Reshaping a minibinder for a bacterial GIY-YIG protein

The target is a bacterial GIY-YIG domain-containing protein, or possibly one domain of it: MPYMYIVECSDGSFYVGSTWVLERRVWEHNNGGGVEYTRRRRPVRLVYHEKYERISEAYGREKQVQNWSRAKRQALIDGRPQDLPMLSRWPSDPEDEPSVE

The starting design is a minibinder of 69 residues: MSKKKRKKIEKFFREFLEKVAKLLKKAEKENGGELTAKIISKILFAYDEFMKKVAVIIDQADDDDDDDQ

The two are predicted to dock like this:
């Protein structure tokens, strides 16, 4: 079962990834596998994950969340997804253009 | 599967193999060729990243433009 996940690194920064086997991937980060970023900032700690049916979906979410500000990632980690629209709003939603205003 | 998707996958496979070759050269230089848990972990991580790229390509909507069409 694929996941998108976030780990908190030793310097407090976040790394966003996706994987088929969450527990093994976190072990790999902490044991010298993984990318240079997390390798230099060990230990890392799992702070968030989302389950998907296909790895490509988890990967797409990874790329989306990688583009978010720290504040948006923190909202996700803290279980505050309702704050996400406010943090990224205005004036980009074309469906909100109708006659009201 | 389209030729374009096949060619992308082949490119990523070659890149993966090159990464493994570099890791094996590093093992030879530093450890007398012994594959430590650290090097094995790096190879497995690279394989998973390659397979993830393959899965994404397979799931992309095909351009139905194919040499057979």
């Amino acid at each position: 079962m694929p996941y998108m996940y976030i780990v908190e690194c030793s310097d407090g920064s976040f790394y966003v990834g996706s994987t088929w086997v969450l527990e093994r991937r976190v072990w790999e980060h902490n044991n010298g596998g993984g990318v240079e970023y997390t390798r230099r900032r060990r230990p890392v700690r799992l702070v968030y994950h989302e389950k998907y049916e296909r790895i490509s979906e988890a990967y797409g979410r990874e790329k989306q969340v990688q583009n978010w500000s720290r504040a948006k990632r923190q909202a996700l980690i803290d279980g505050r997804p309702q704050d996400l629209p406010m943090l990224s709003r205005w004036p980009s939603d074309p469906e909100d253009e109708p006659s009201v205003e | 599967m389209s030729k374009k998707k096949r060619k992308k996958i082949e490119k990523f496979f070659r890149e993966f193999l090159e990464k493994v070759a570099k890791l094996l050269k590093k093992a030879e230089k530093e450890n007398g060729g012994e594959l430590t848990a650290k090097i094995i972990s790096k190879i497995l991580f690279a394989y998973d990243e390659f397979m993830k790229k393959v899965a994404v390509i397979i799931d992309q909507a095909d351009d139905d433009d194919d040499d057979d069409q």

The site includes the target's helical stretch from R24 to N31, the glycine-rich loop after it, S18 and W20, and a region running from R54 to E62. The binder meets this surface with its second helix. All the structures and binding effects described here are computed, not measured. Each variant is made from the running best, initially the starting design, and compared with it.

The first variant combines F45->Y, D48->N and E49->A. Binder F45 rests against target R25, H29, G34 and V35, while D48 forms salt bridges to target R24 and R25, and E49 to R25. With these replacements, binding is predicted to go down. The binder cannot be placed reliably. Removing acids that face arginines is a plausible cause, but no single replacement can be blamed.

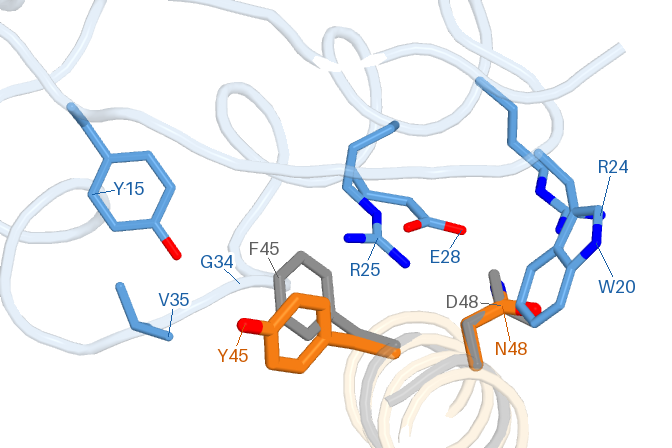
F45->Y and D48->N, laid onto the earlier pose near target R24, R25 and V35, with old side chains gray, new ones orange and target residues blue. Here and below, any dashes link polar atoms that lie close in one sampled model; the text counts only contacts that most of the models share.

Next come L44->I, M51->R and A55->L. Binder L44 grazes target E28, M51 lies against target W20, and A55 just reaches target I55 and S56. Predicted affinity is similar to the running best. The new arginine keeps the W20 contact and the new leucine meets target W20 and I55, but the added packing brings no clear net benefit.

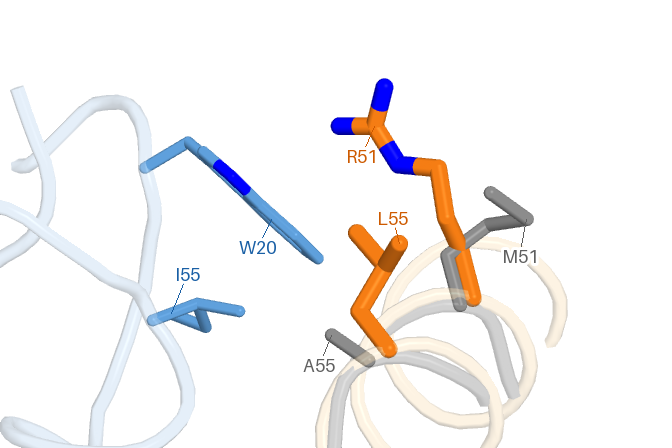
A55->L and M51->R beside target W20 and I55.

S41->Q lengthens a binder serine that only skims target W27, E28 and G33. On this prediction, binding would be about the same. Glutamine leans on target W27, but binder K38 and M51 lose their contacts with target G32 and W20, perhaps offsetting the gain.

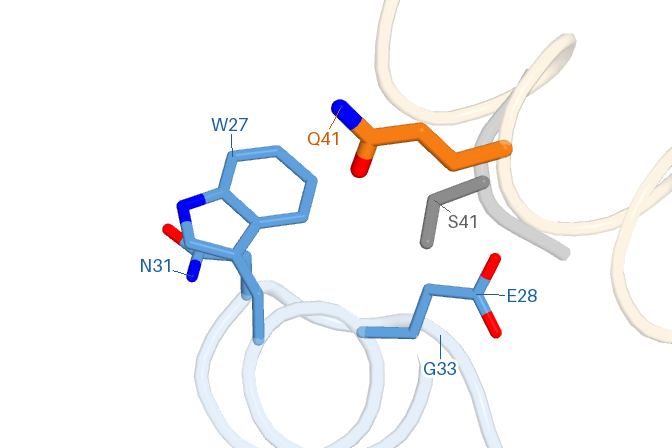
S41->Q with target W27, E28, N31 and G33.

M51->D puts an acid in place of the binder methionine touching target W20. If it is applied, binding is expected to stay flat. Aspartate hydrogen-bonds to that tryptophan, while binder K52 stops touching it. Position 51 seems tolerant of quite different chemistries.

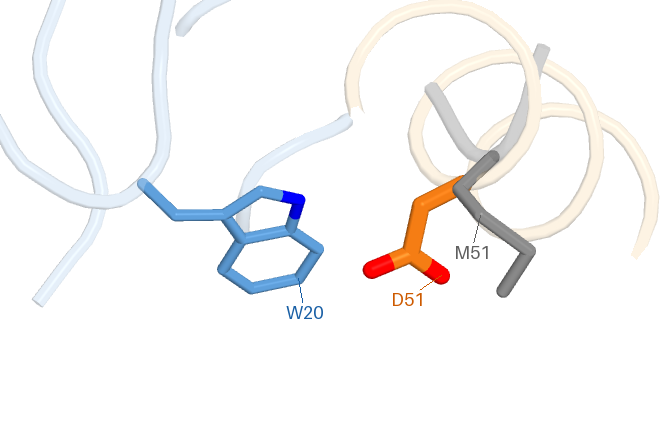
M51->D next to target W20.

Another variant joins F45->V, E49->Q and D59->L. It alters the binder's ring beside target H29, its salt bridge to target R25, and an aspartate that pairs with target R54 and hydrogen-bonds to S56. Computed affinity is far lower. No dependable binding arrangement emerges, possibly because aromatic packing and charge pairing are removed together.

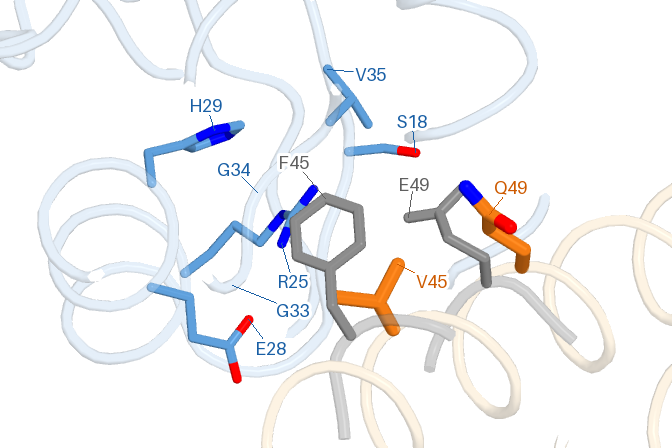
F45->V and E49->Q near target R25, H29, G34 and V35.

F45->W alone enlarges the binder ring that sits against target R25, H29, G34 and V35. The prediction leaves binding essentially unchanged. Tryptophan adds target E28 and G33 but gives up V35, which looks like an even trade.

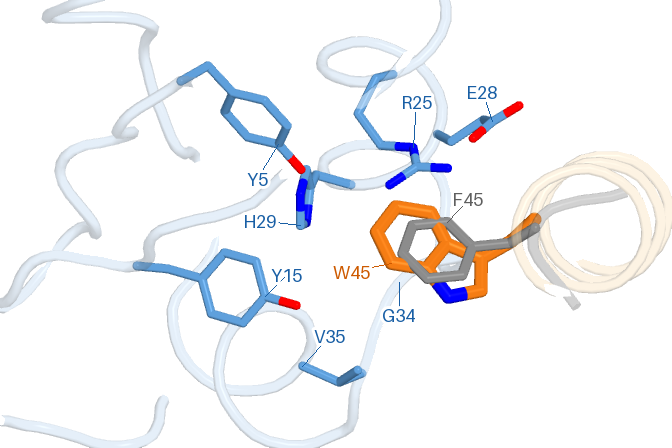
F45->W among target R25, E28, H29, G34 and V35.

S41->R brings a long, positive side chain to the binder's light contact with target W27, E28 and G33. With it, modelled binding holds level. Arginine lies against target W27 and hydrogen-bonds to the backbone of N31. Losses elsewhere, including the salt bridge from binder D48 to target R24, may cancel those gains.

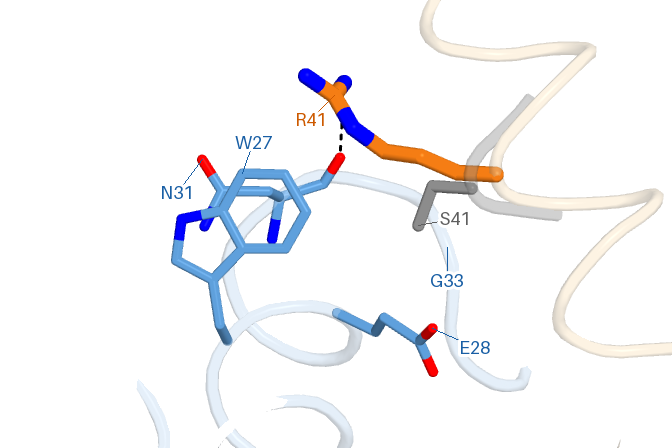
S41->R beside target W27 and N31.

K52->Y replaces a binder lysine that hydrogen-bonds to target S18, pairs with E62, and nestles among W20, I55 and Y59. Predicted affinity is lower, and the binder's placement becomes uncertain. Tyrosine probably cannot reproduce lysine's combination of a flexible hydrocarbon stem and a charged tip.

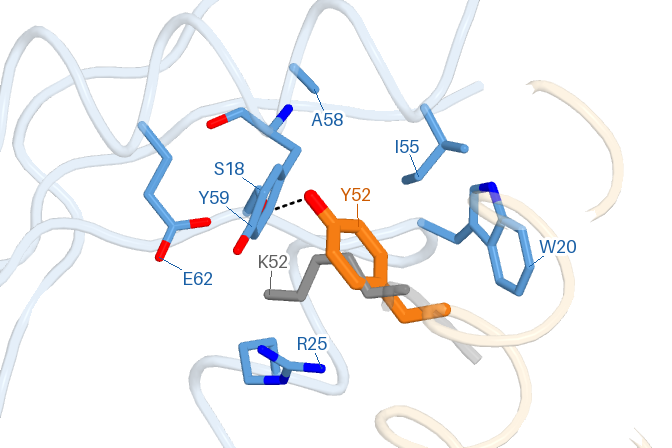
K52->Y among target S18, W20, I55, Y59 and E62.

S41->A removes the hydroxyl from the binder serine at the edge of target W27, E28 and G33. On this prediction, binding would be much stronger. Alanine settles against target W27, E28 and N31. A small nonpolar group probably fits here without the cost of burying a hydroxyl, and alanine also favors a helix. This variant becomes the running best.

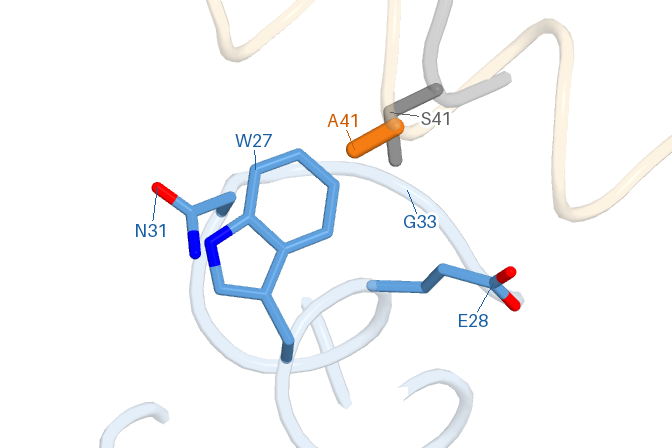
S41->A with target W27, E28, N31 and G33.

D48->N neutralizes the binder aspartate that pairs with target R24 and R25 but also sits near the negative E28. If it is applied, binding is predicted to fall. Asparagine hydrogen-bonds to target E28, which loses its contact with binder A41. The new bond apparently does not repay the lost salt bridges.

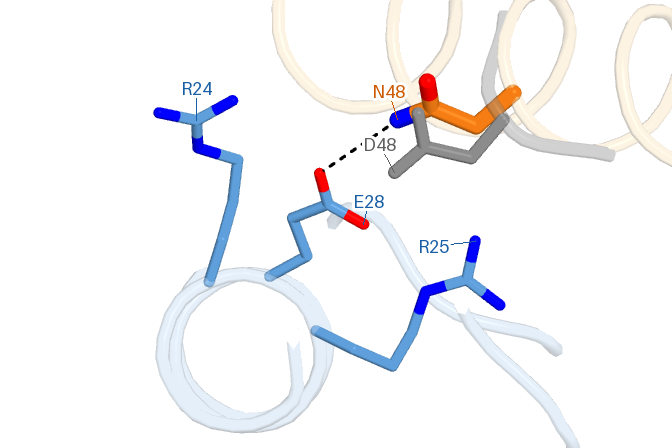
D48->N near target R24, R25 and E28.

K38->E, K42->R and F45->W arrive together. In the running best, binder K38 brushes target N31, K42 touches target G32, and F45 covers target R25, E28, H29, G34 and V35. Computed affinity is higher, and all three replacements carry forward. Binder R42 hydrogen-bonds to the backbone of target G32 and rests against R39 despite their like charges. Binder W45 reaches target G33, while E38 stays peripheral. Tryptophan alone made little difference in the starting design, and the gain here cannot be assigned to any one change.

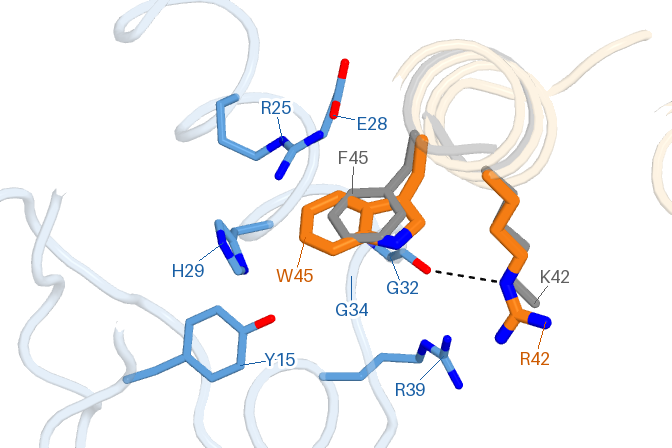
F45->W and K42->R with target R25, H29, G32, G34 and R39.

L44->S shrinks a binder leucine that now lies against target E28. The prediction is for little change in binding, so leucine stays. Serine keeps the contact and adds a hydrogen bond to the same glutamate, which may compensate for its smaller surface.

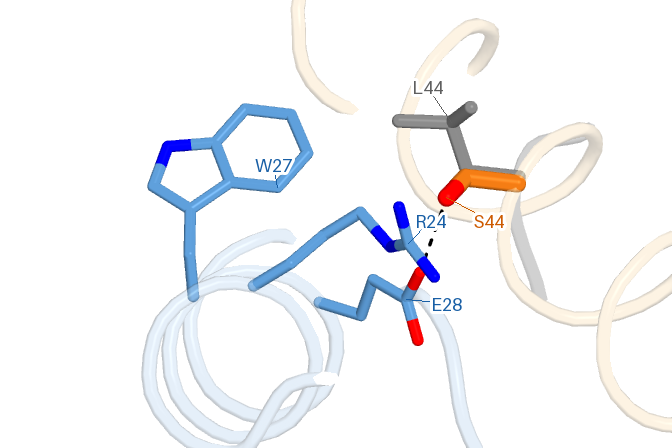
L44->S beside target R24, W27 and E28.

The next variant carries E38->Y, I40->F and W45->D. Binder E38 lightly meets target N31 and G32, I40 touches target W27, and W45 spans the target's helix and glycine loop. With these replacements, modelled binding drops sharply. The binder shifts, with Y38 reaching target E36, D45 touching only target V35, and F40 finding no stable partner. Binder A41 loses target W27 and N31, and R42 loses its backbone hydrogen bond. New links from binder E49 to target Y59 and K63 apparently cannot make up for this.

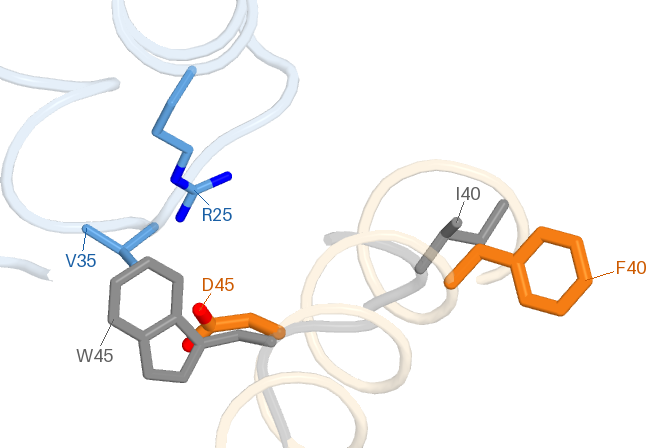
W45->D and I40->F with target R25 and V35, the old binder laid onto the variant's pose.

K52->N shortens the binder lysine that reaches target S18 and E62. Predicted affinity is far below the running best. Asparagine hydrogen-bonds to target W20 and touches I55, but the links to S18, Y59 and E62 disappear, as does the salt bridge from binder E49 to target R25. Together with the tyrosine result, this suggests that both reach and positive charge matter.

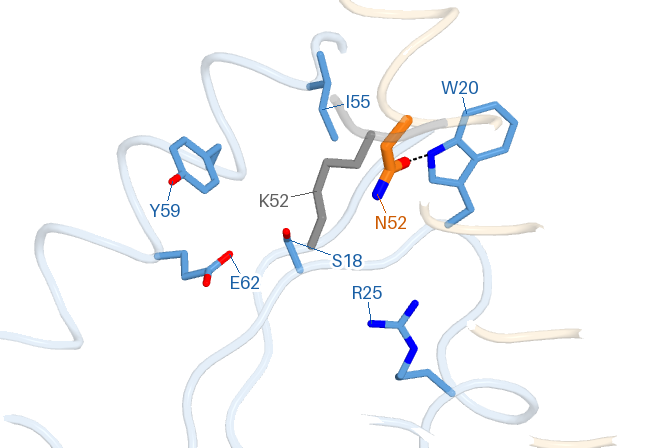
K52->N among target S18, W20, I55, Y59 and E62.

A41->W places a large ring where the binder's alanine meets target W27 and N31. On this prediction, binding would be much weaker. Tryptophan touches target W27 and E28, but neighboring binder residues I40, R42 and L44 each lose an interaction. Its bulk probably keeps this part of the helix from sitting close.

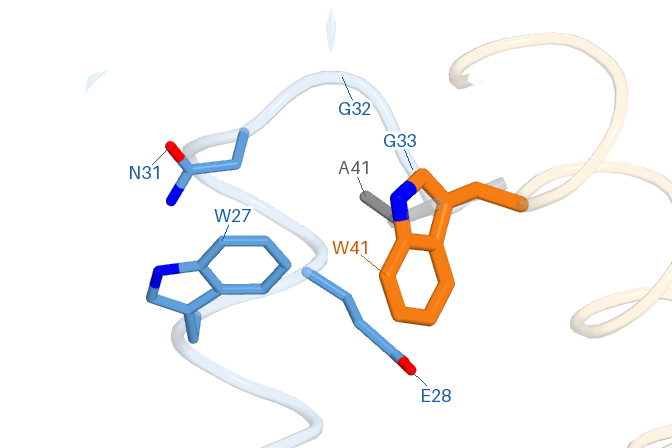
A41->W near target W27, E28, N31 and G32.

W45->L removes the binder ring lying across target R25, E28, H29, G33 and G34. If it is applied, binding is expected to fall steeply. Leucine touches only target V35, and binder I40 and A41 both lose target W27. A broad aromatic face seems to help seat the neighboring turn of helix, which would also fit the variants containing valine or aspartate here.

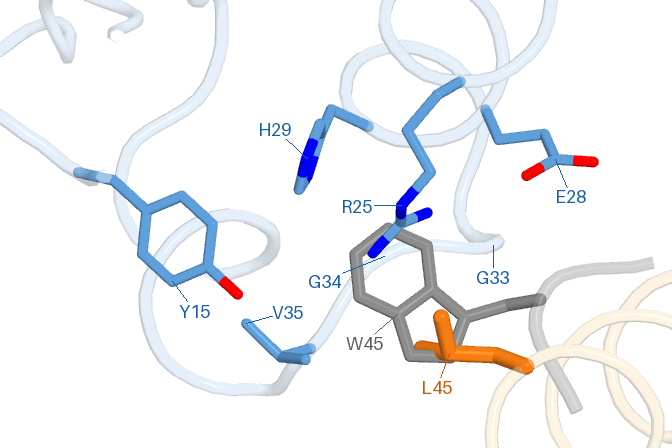
W45->L among target R25, E28, H29, G33, G34 and V35.

E38->V, E49->Q and D59->E alter the binder's faint contact with target N31 and G32 and its salt bridges to target R25 and R54. Computed affinity is much lower. Binder V38 remains peripheral and Q49 hardly reaches target R25. Binder E59 keeps the hydrogen bond to target S56 but touches R54 without a salt bridge. The lost charge pairs are a likely cause, though their separate effects are unknown.

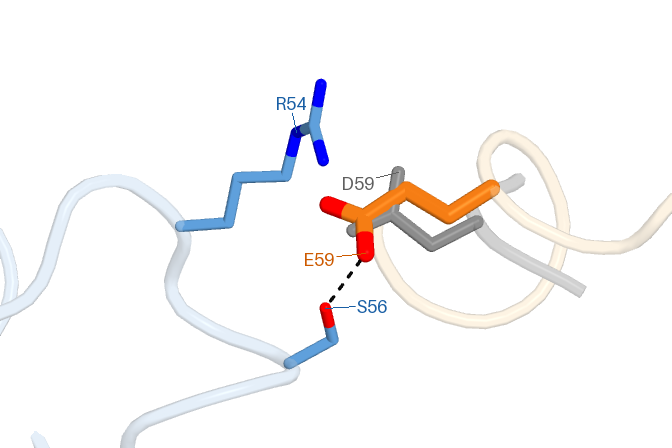
D59->E beside target R54 and S56.

D48->W puts an aromatic ring in place of the binder acid that pairs with target R24 and R25 close to E28. On this prediction, binding would be stronger, and the replacement is kept. Tryptophan lies against target W20 and R24. Like asparagine, it gives up the salt bridges and removes a repulsion, but its broad surface probably supplies packing that asparagine cannot.

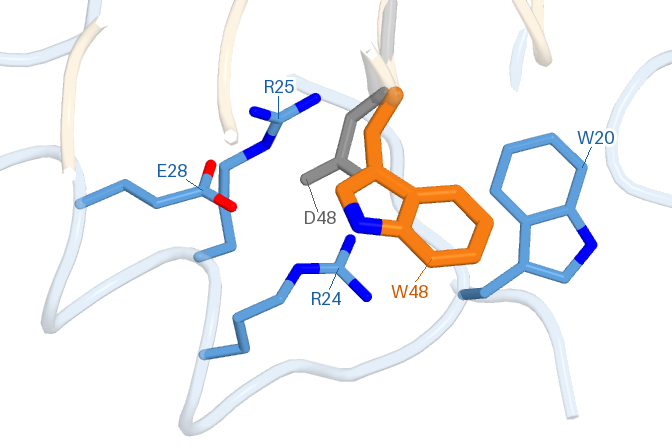
D48->W with target W20, R24, R25 and E28.

The overall best design carries K38->E, S41->A, K42->R, F45->W and D48->W, and is predicted to bind far better than the start, with a confidently modelled interface. Its sequence is: MSKKKRKKIEKFFREFLEKVAKLLKKAEKENGGELTAEIIARILWAYWEFMKKVAVIIDQADDDDDDDQ

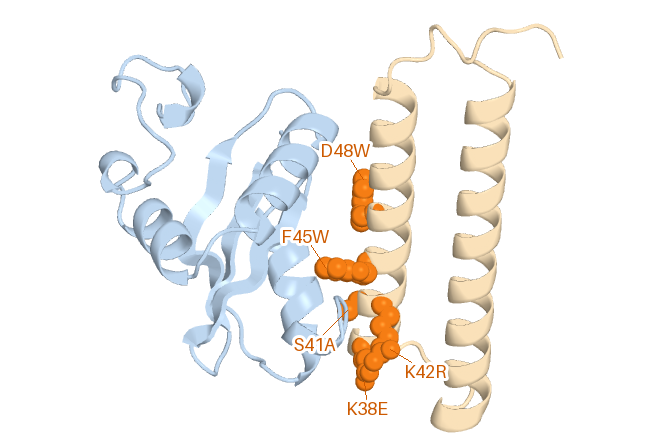
The final complex, with the target pale blue, the binder pale orange and side chains that differ from the start as orange spheres.

For this target, the predictions favor a binder helix with a small alanine at position 41 against target W27 and N31, a broad aromatic at 45 across target H29 and the glycine loop, and tryptophan at 48 against target W20 and R24. They also favor lysine at 52, reaching target S18 and E62. Arginine at binder position 42 and the acids at 49 and 59, which pair with target R25 and R54, look worth keeping, although that evidence comes only from combined replacements. Binder positions 44 and 51 appear forgiving. The changes to avoid are a bulky ring at 41, a smaller nonaromatic residue at 45, giving up the charge at 48 without adding packing, and replacing the lysine at 52.